# A minibinder against adenosylcobinamide kinase

The target is a bacterial adenosylcobinamide kinase.

Target sequence: MDNKVILITGGVRSGKSAYGESLFPGDDVIYLATNQFYDLEMQERIALHRKKRNPKWRLIEATENLGEVIRGSEESCVFVDCVTALITNFMLGTGQEEFRLQDLGALEETIMEEFAGLLQVVFEEGKSLILITNEVGSGIVPEYPLGRGFRDLAGSINKRLAEAADEVILMVSGIALKIKEAGDA

Starting binder: SRRMSYDERDEFLRRALSPEERADPRARVRALRPYDGPSEAGLALYRMVNLGEDTPENRAALARAR

The predicted pose of the binder on its target:
Amino acid sequence: MDNKVILITGGVRSGKSAYGESLFPGDDVIYLATNQFYDLEMQERIALHRKKRNPKWRLIEATENLGEVIRGSEESCVFVDCVTALITNFMLGTGQEEFRLQDLGALEETIMEEFAGLLQVVFEEGKSLILITNEVGSGIVPEYPLGRGFRDLAGSINKRLAEAADEVILMVSGIALKIKEAGDA
Amino acid sequence: SRRMSYDERDEFLRRALSPEERADPRARVRALRPYDGPSEAGLALYRMVNLGEDTPENRAALARAR
Repeated sequence: MDNKVILITGGVRSGKSAYGESLFPGDDVIYLATNQFYDLEMQERIALHRKKRNPKWRLIEATENLGEVIRGSEESCVFVDCVTALITNFMLGTGQEEFRLQDLGALEETIMEEFAGLLQVVFEEGKSLILITNEVGSGIVPEYPLGRGFRDLAGSINKRLAEAADEVILMVSGIALKIKEAGDA
Repeated sequence: SRRMSYDERDEFLRRALSPEERADPRARVRALRPYDGPSEAGLALYRMVNLGEDTPENRAALARAR
């Protein structure tokens, strides 16, 4: 067991989840789902995405306290699906559709506290961690305030998670490109 | 349905939270959730980003929030 933190990013439908699952071929995994169901249509879409996962992985659904929900578990690996779902949950929870810089900063620190708590438990218990996120850096600049708020949060959080990760993998059209390797400091 | 402006929500939080809680970003987020549920624009953003549903309908919903 490598006790690695791996961030997997890319566009939607780029193969991120399938690739991440292939890195943990065994059954000794917590699947930490950060999605929140807002209506029946969304619930059906999220369920469709989950059907291809190894059914022996232990499912934990959580939108906060991520470190504490996995603390003391027997599993050696944690698979988080996904970072951007957690970000949007926090943004939508405010009910705001435009953000002042101060509020955007407060949201970022709240979300980073969740990941810091998770990383602490992963390190303390000698686990490996895969974080699935979405790439937001190269797209057209959003014209809408809510889209800009998301882009700013996701970009900053993805960068900070990449700094903490041992490896960063970019998925492009189902092909994995390792853009940060273990030992790159 | 109308979402409260940022100033209206800030005033609500000032009344609802202690000074220590107002300084805690997690308490602020928790106090609002699920305040009114996500807006049409918020749901569209979630679907576009997390479910890959970048559709004209979702873009229009996001644009209407301005």

Every structure and binding effect described here is predicted by computation, not measured.

## Helices 2 and 3

Step 1 makes the binder swaps R3→E + L32→I + Y46→V, which the calculation disfavors against the parent, the best design so far. The variant cannot be placed reliably on the target. In the parent, Y46 on helix 3 hydrogen-bonds to target N35 and the Q36 backbone and lies against Y38, M42, T88 and L92. Valine lacks both the reach and the hydroxyl, making it the likeliest culprit, though the swaps are not tested separately.

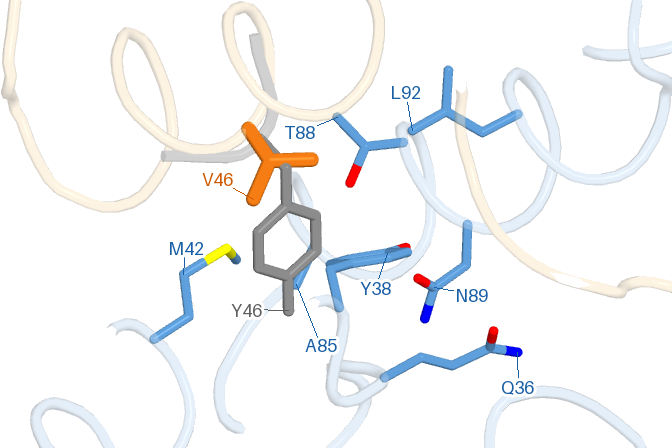
Y46→V, with the old side chain gray, the new one orange, and target residues including Q36, Y38, M42 and L92 blue. Only one of the repeated predictions is pictured each time, with dashes for its possible hydrogen bonds; some don't hold up in repeat predictions, and the text doesn't count them.

Step 2, P25→A on helix 2, is strongly favored by the calculation and becomes the parent. Both residues touch target A106, but the whole binder shifts. Its Y6 leaves target Q96 for L119 and Q120, and its M4 reaches A164. Removing proline's rigid ring may allow a better overall seating.

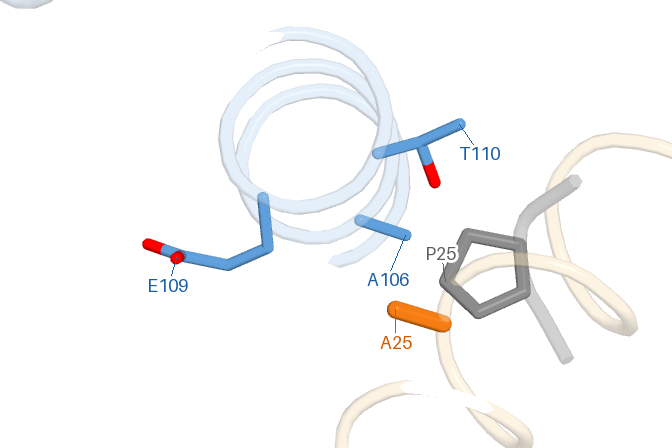
P25→A beside target A106, E109 and T110.

## Helix 1

In step 3, Y6→K is expected to give a much weaker binder. The tyrosine rests on target L119, Q120 and F123, whereas lysine finds no lasting partner, and binder R9 also loses L119. In this parent, the ring seems to be what holds helix 1 against that largely hydrophobic patch.

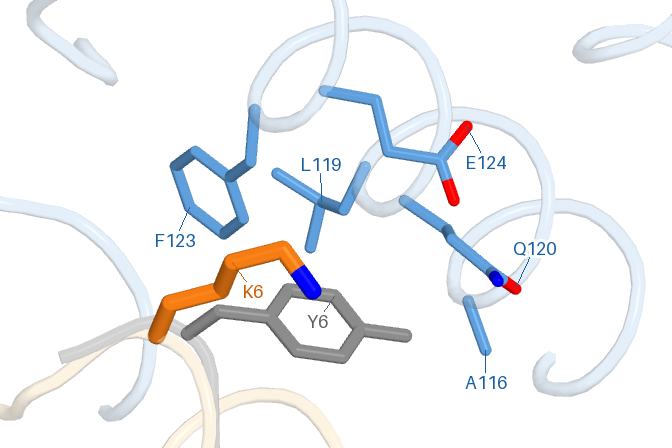
Y6→K near target L119, Q120 and F123.

Step 4 tries D10→I + R33→A. The calculation favors the pair, and both are carried forward. D10 only grazes target A116, but isoleucine nestles among A116, L119, Q120 and F123, taking over L119 and Q120 from binder Y6. Loop position 33 stays marginal to the interface. Replacing a carboxylate with hydrocarbon on a greasy surface is the probable benefit, although it is not isolated.

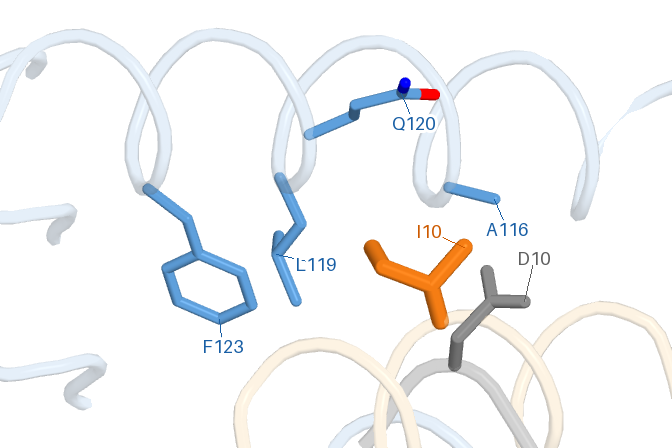
D10→I with target A116, L119, Q120 and F123.

## Across helices 2 to 4

Step 5, A41→N + R47→W on helix 3, yields an expected weaker binder. N41 gains a hydrogen bond to target E97. Tryptophan lies against target E41, M42 and R45 but gives up arginine's salt bridges to D39 and E41. This acidic spot plausibly values a positive charge over a large ring.

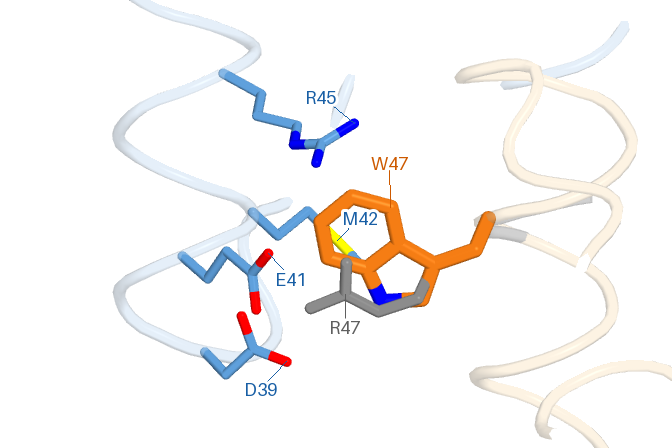
R47→W with target D39, E41, M42 and R45.

The calculation strongly disfavors step 6, L32→E. On helix 2, leucine touches target T94, Q96 and D103, while glutamate keeps only T94 and Q96. A negative charge is probably costly to bury here, especially near the acidic D103.

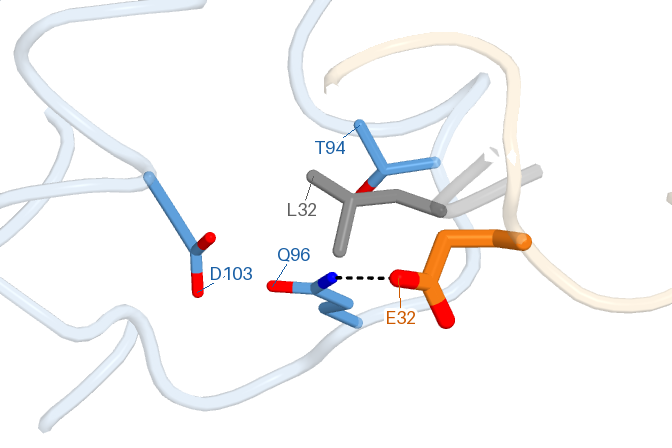
L32→E with target T94, Q96 and D103.

With L17→I + A33→V + R59→F, step 7 is expected to be a far weaker binder. Loop residue 17 still meets target E109, V33 settles against G93, and position 59 on helix 4 still only skims Y144. These small contact changes do not explain the result.

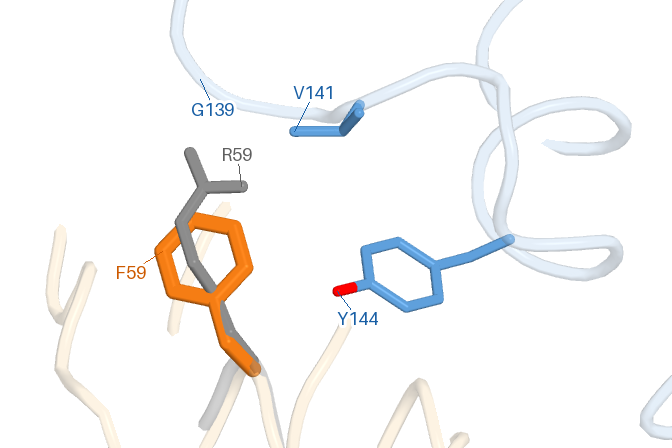
R59→F near target G139, V141 and Y144.

Step 8 combines R3→S + R26→P + R28→Y and is heavily disfavored by the calculation. No dependable bound arrangement emerges. In the parent, R3 forms a salt bridge with target D166, and R28 forms one with D103. Neither replacement carries a charge, and proline may also distort helix 2, so the blame cannot be assigned.

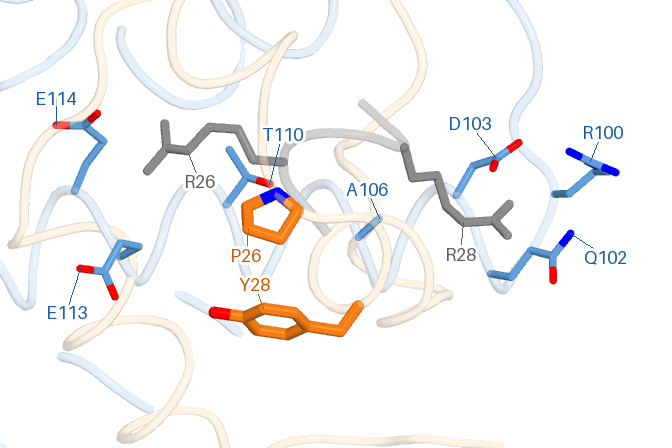
R28→Y and R26→P, with the variant laid onto the parent's pose, near target Q102, D103, A106 and T110.

## Helix 1, the loops and their neighbors

Step 9, Y6→K + R15→G + A16→G, is expected to be a stronger binder and becomes the parent. K6 keeps the contact with target F123. Unlike in step 3, binder I10 now covers the hydrophobic patch, which may make the tyrosine dispensable. In the loop after helix 1, G15 gives up salt bridges to target E108 and E109 but removes a positive charge beside R160. Position 16 has no regular partner either way. Less repulsion or a more flexible loop could account for the gain.

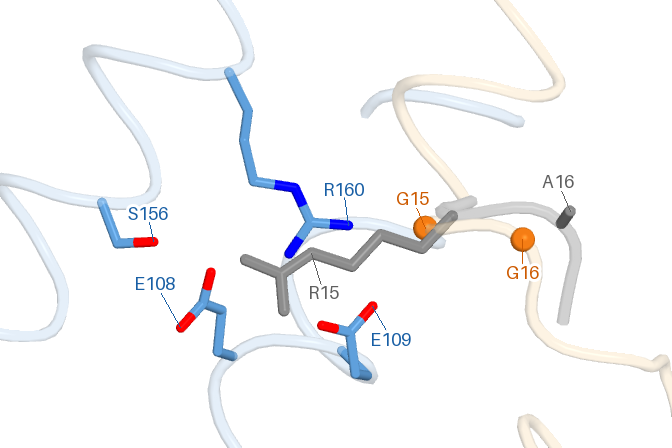
R15→G and A16→G near target E108, E109 and R160.

The calculation disfavors step 10, S1→H + Y35→L + V49→L. Position 1 remains peripheral, and the loop contacts of Y35 with target L92 and G93 disappear. On helix 3, L49 still meets target F150, but binder L45 loses M91 and F150, and Y46 loses its hydrogen bond to target N35. The longer side chain at 49 may nudge the helix out of place.

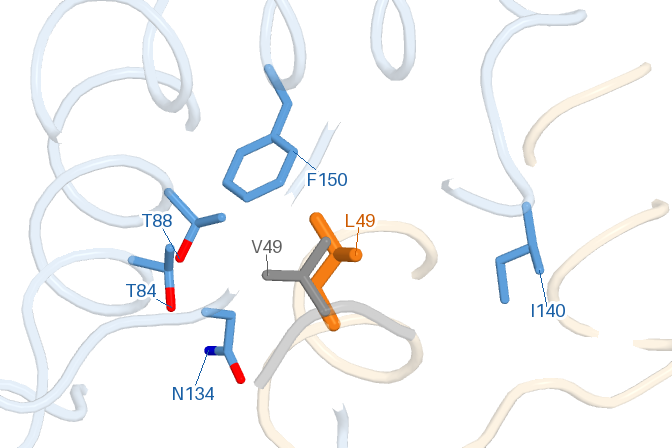
V49→L with target T84, T88, I140 and F150.

Step 11 brings R9→W + V29→A, and a much weaker binder is expected. Tryptophan keeps helix 1's hydrogen bond to the target A164 backbone and trades F123 for L119, but it cannot form the salt bridge to D166. On helix 2, the smaller A29 retains target L107 and loses A106. Lost charge pairing and a looser fit may both contribute.

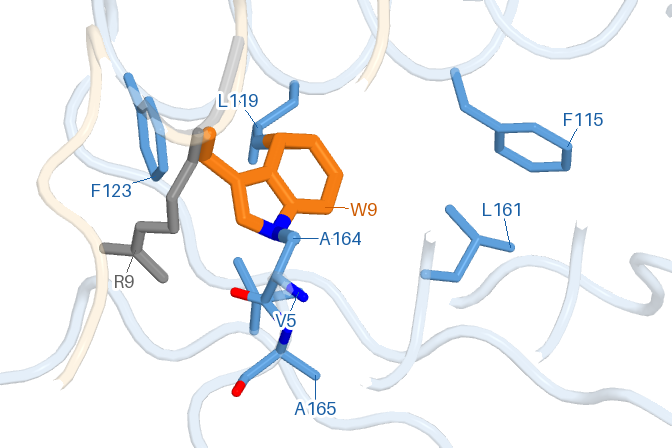
R9→W among target L119, F123, L161 and A164.

## Helices 3 and 4 and the N-terminal end

In step 12, L62→P is neither favored nor disfavored by the calculation, so the parent stays. Proline keeps target Y144 and loses L146, while the binder's N58 backbone gains a hydrogen bond to Y144. Helix 4 appears able to rearrange at little cost.

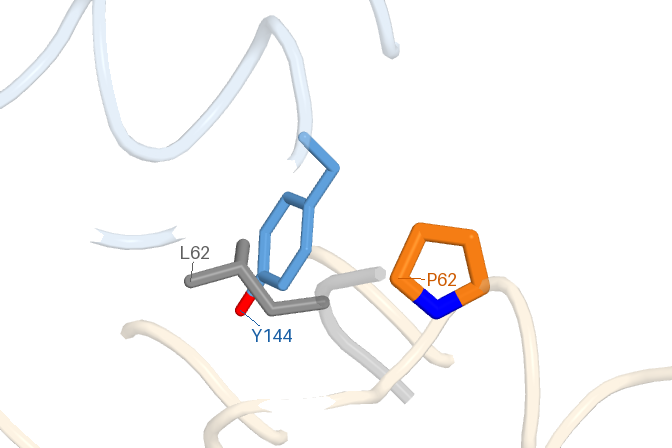
L62→P beside target Y144, with the old binder laid onto the new pose.

Step 13, L45→S, gives an expected weaker binder. Leucine on helix 3 fills a hollow lined by target T88, M91, L146 and F150. Serine only brushes P142 and L146, and helix 4 loses contacts too. A small polar side chain presumably leaves this hydrophobic site underfilled.

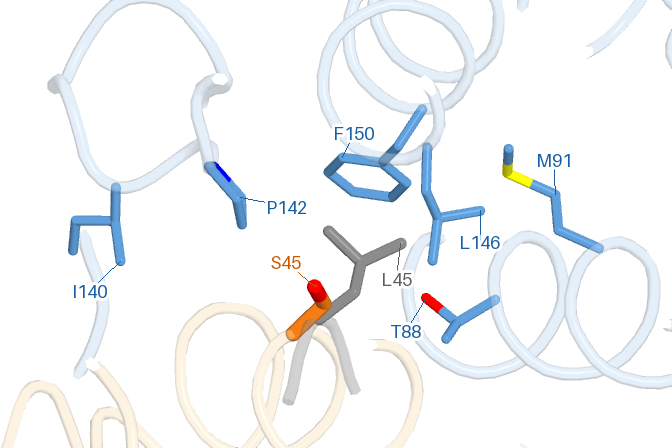
L45→S with target T88, M91, L146 and F150.

R3→N + P38→V + V49→N, step 14, is disfavored by the calculation. N3 loses the salt bridge to target D166, and binder V38 keeps target Y38 but releases L92. N49 stays against F150, and its backbone gains a hydrogen bond to N134. As in step 10, a swap at 49 accompanies lost contacts for binder L45 and Y46, hinting that valine fits best, though neither step isolates it.

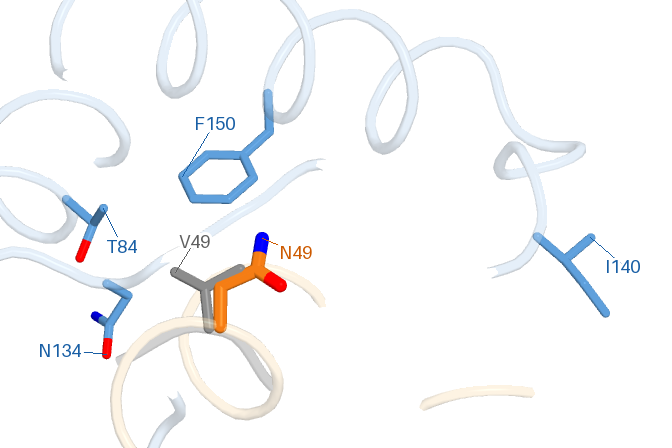
V49→N with target T84, N134, I140 and F150.

Step 15 makes R9→Q + A25→Y + M48→S and is expected to be a far weaker binder. Glutamine reaches target D166 with a hydrogen bond instead of a salt bridge. Y25 still touches A106, but nearby binder R28 loses its hold on Q102 and D103, perhaps displaced by the bulky ring. Position 48 remains at the fringe, near target V12.

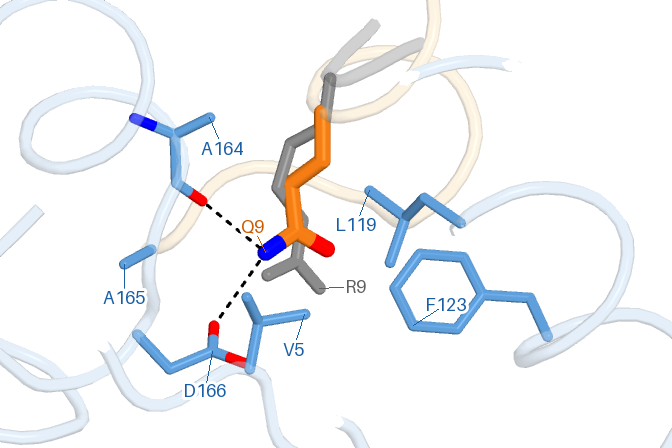
R9→Q with target F123, A164 and D166.

## What the target wants

The best design overall comes from step 9 and carries Y6→K + D10→I + R15→G + A16→G + P25→A + R33→A. The calculation strongly favors it over the start and models its interface with confidence.

Final binder: SRRMSKDERIEFLRGGLSPEERADARARVRALAPYDGPSEAGLALYRMVNLGEDTPENRAALARAR

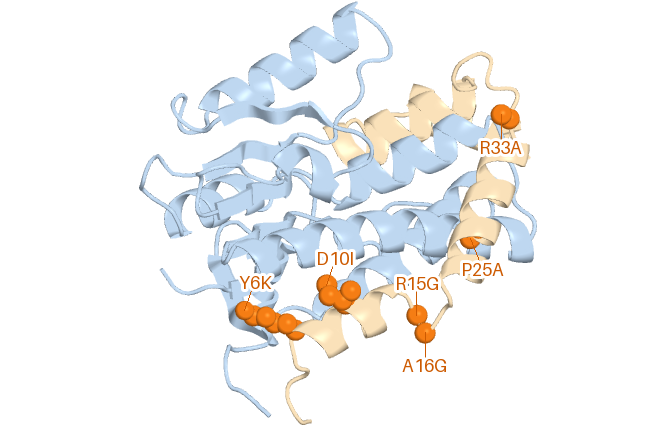
The final complex, with the target pale blue, the binder pale orange, and side chains that differ from the start as orange spheres.

The predictions favor hydrophobic side chains along three helices. On helix 1, binder I10 and L13 cover the target surface around A116, L119, F123 and L161, and lysine at 6 appears acceptable once I10 is present. On helix 2, they favor a small alanine at 25 beside target A106, with V29 and L32 retained. On helix 3, binder L45 and V49 meet target F150, while Y46 and N50 add hydrogen bonds to target N35, Q36, T84 and T88. Position 62 on helix 4 is more forgiving.

Around these patches, the predictions favor keeping binder arginines opposite target acids: R3 and R9 at D166, R28 at D103, and R47 at D39. That evidence comes from combined swaps, and it does not extend to position 15, beside target R160. The clearest things to avoid are proline at 25, a negative charge at 32, a small polar residue at 45, and lysine at 6 without I10 to cover the patch.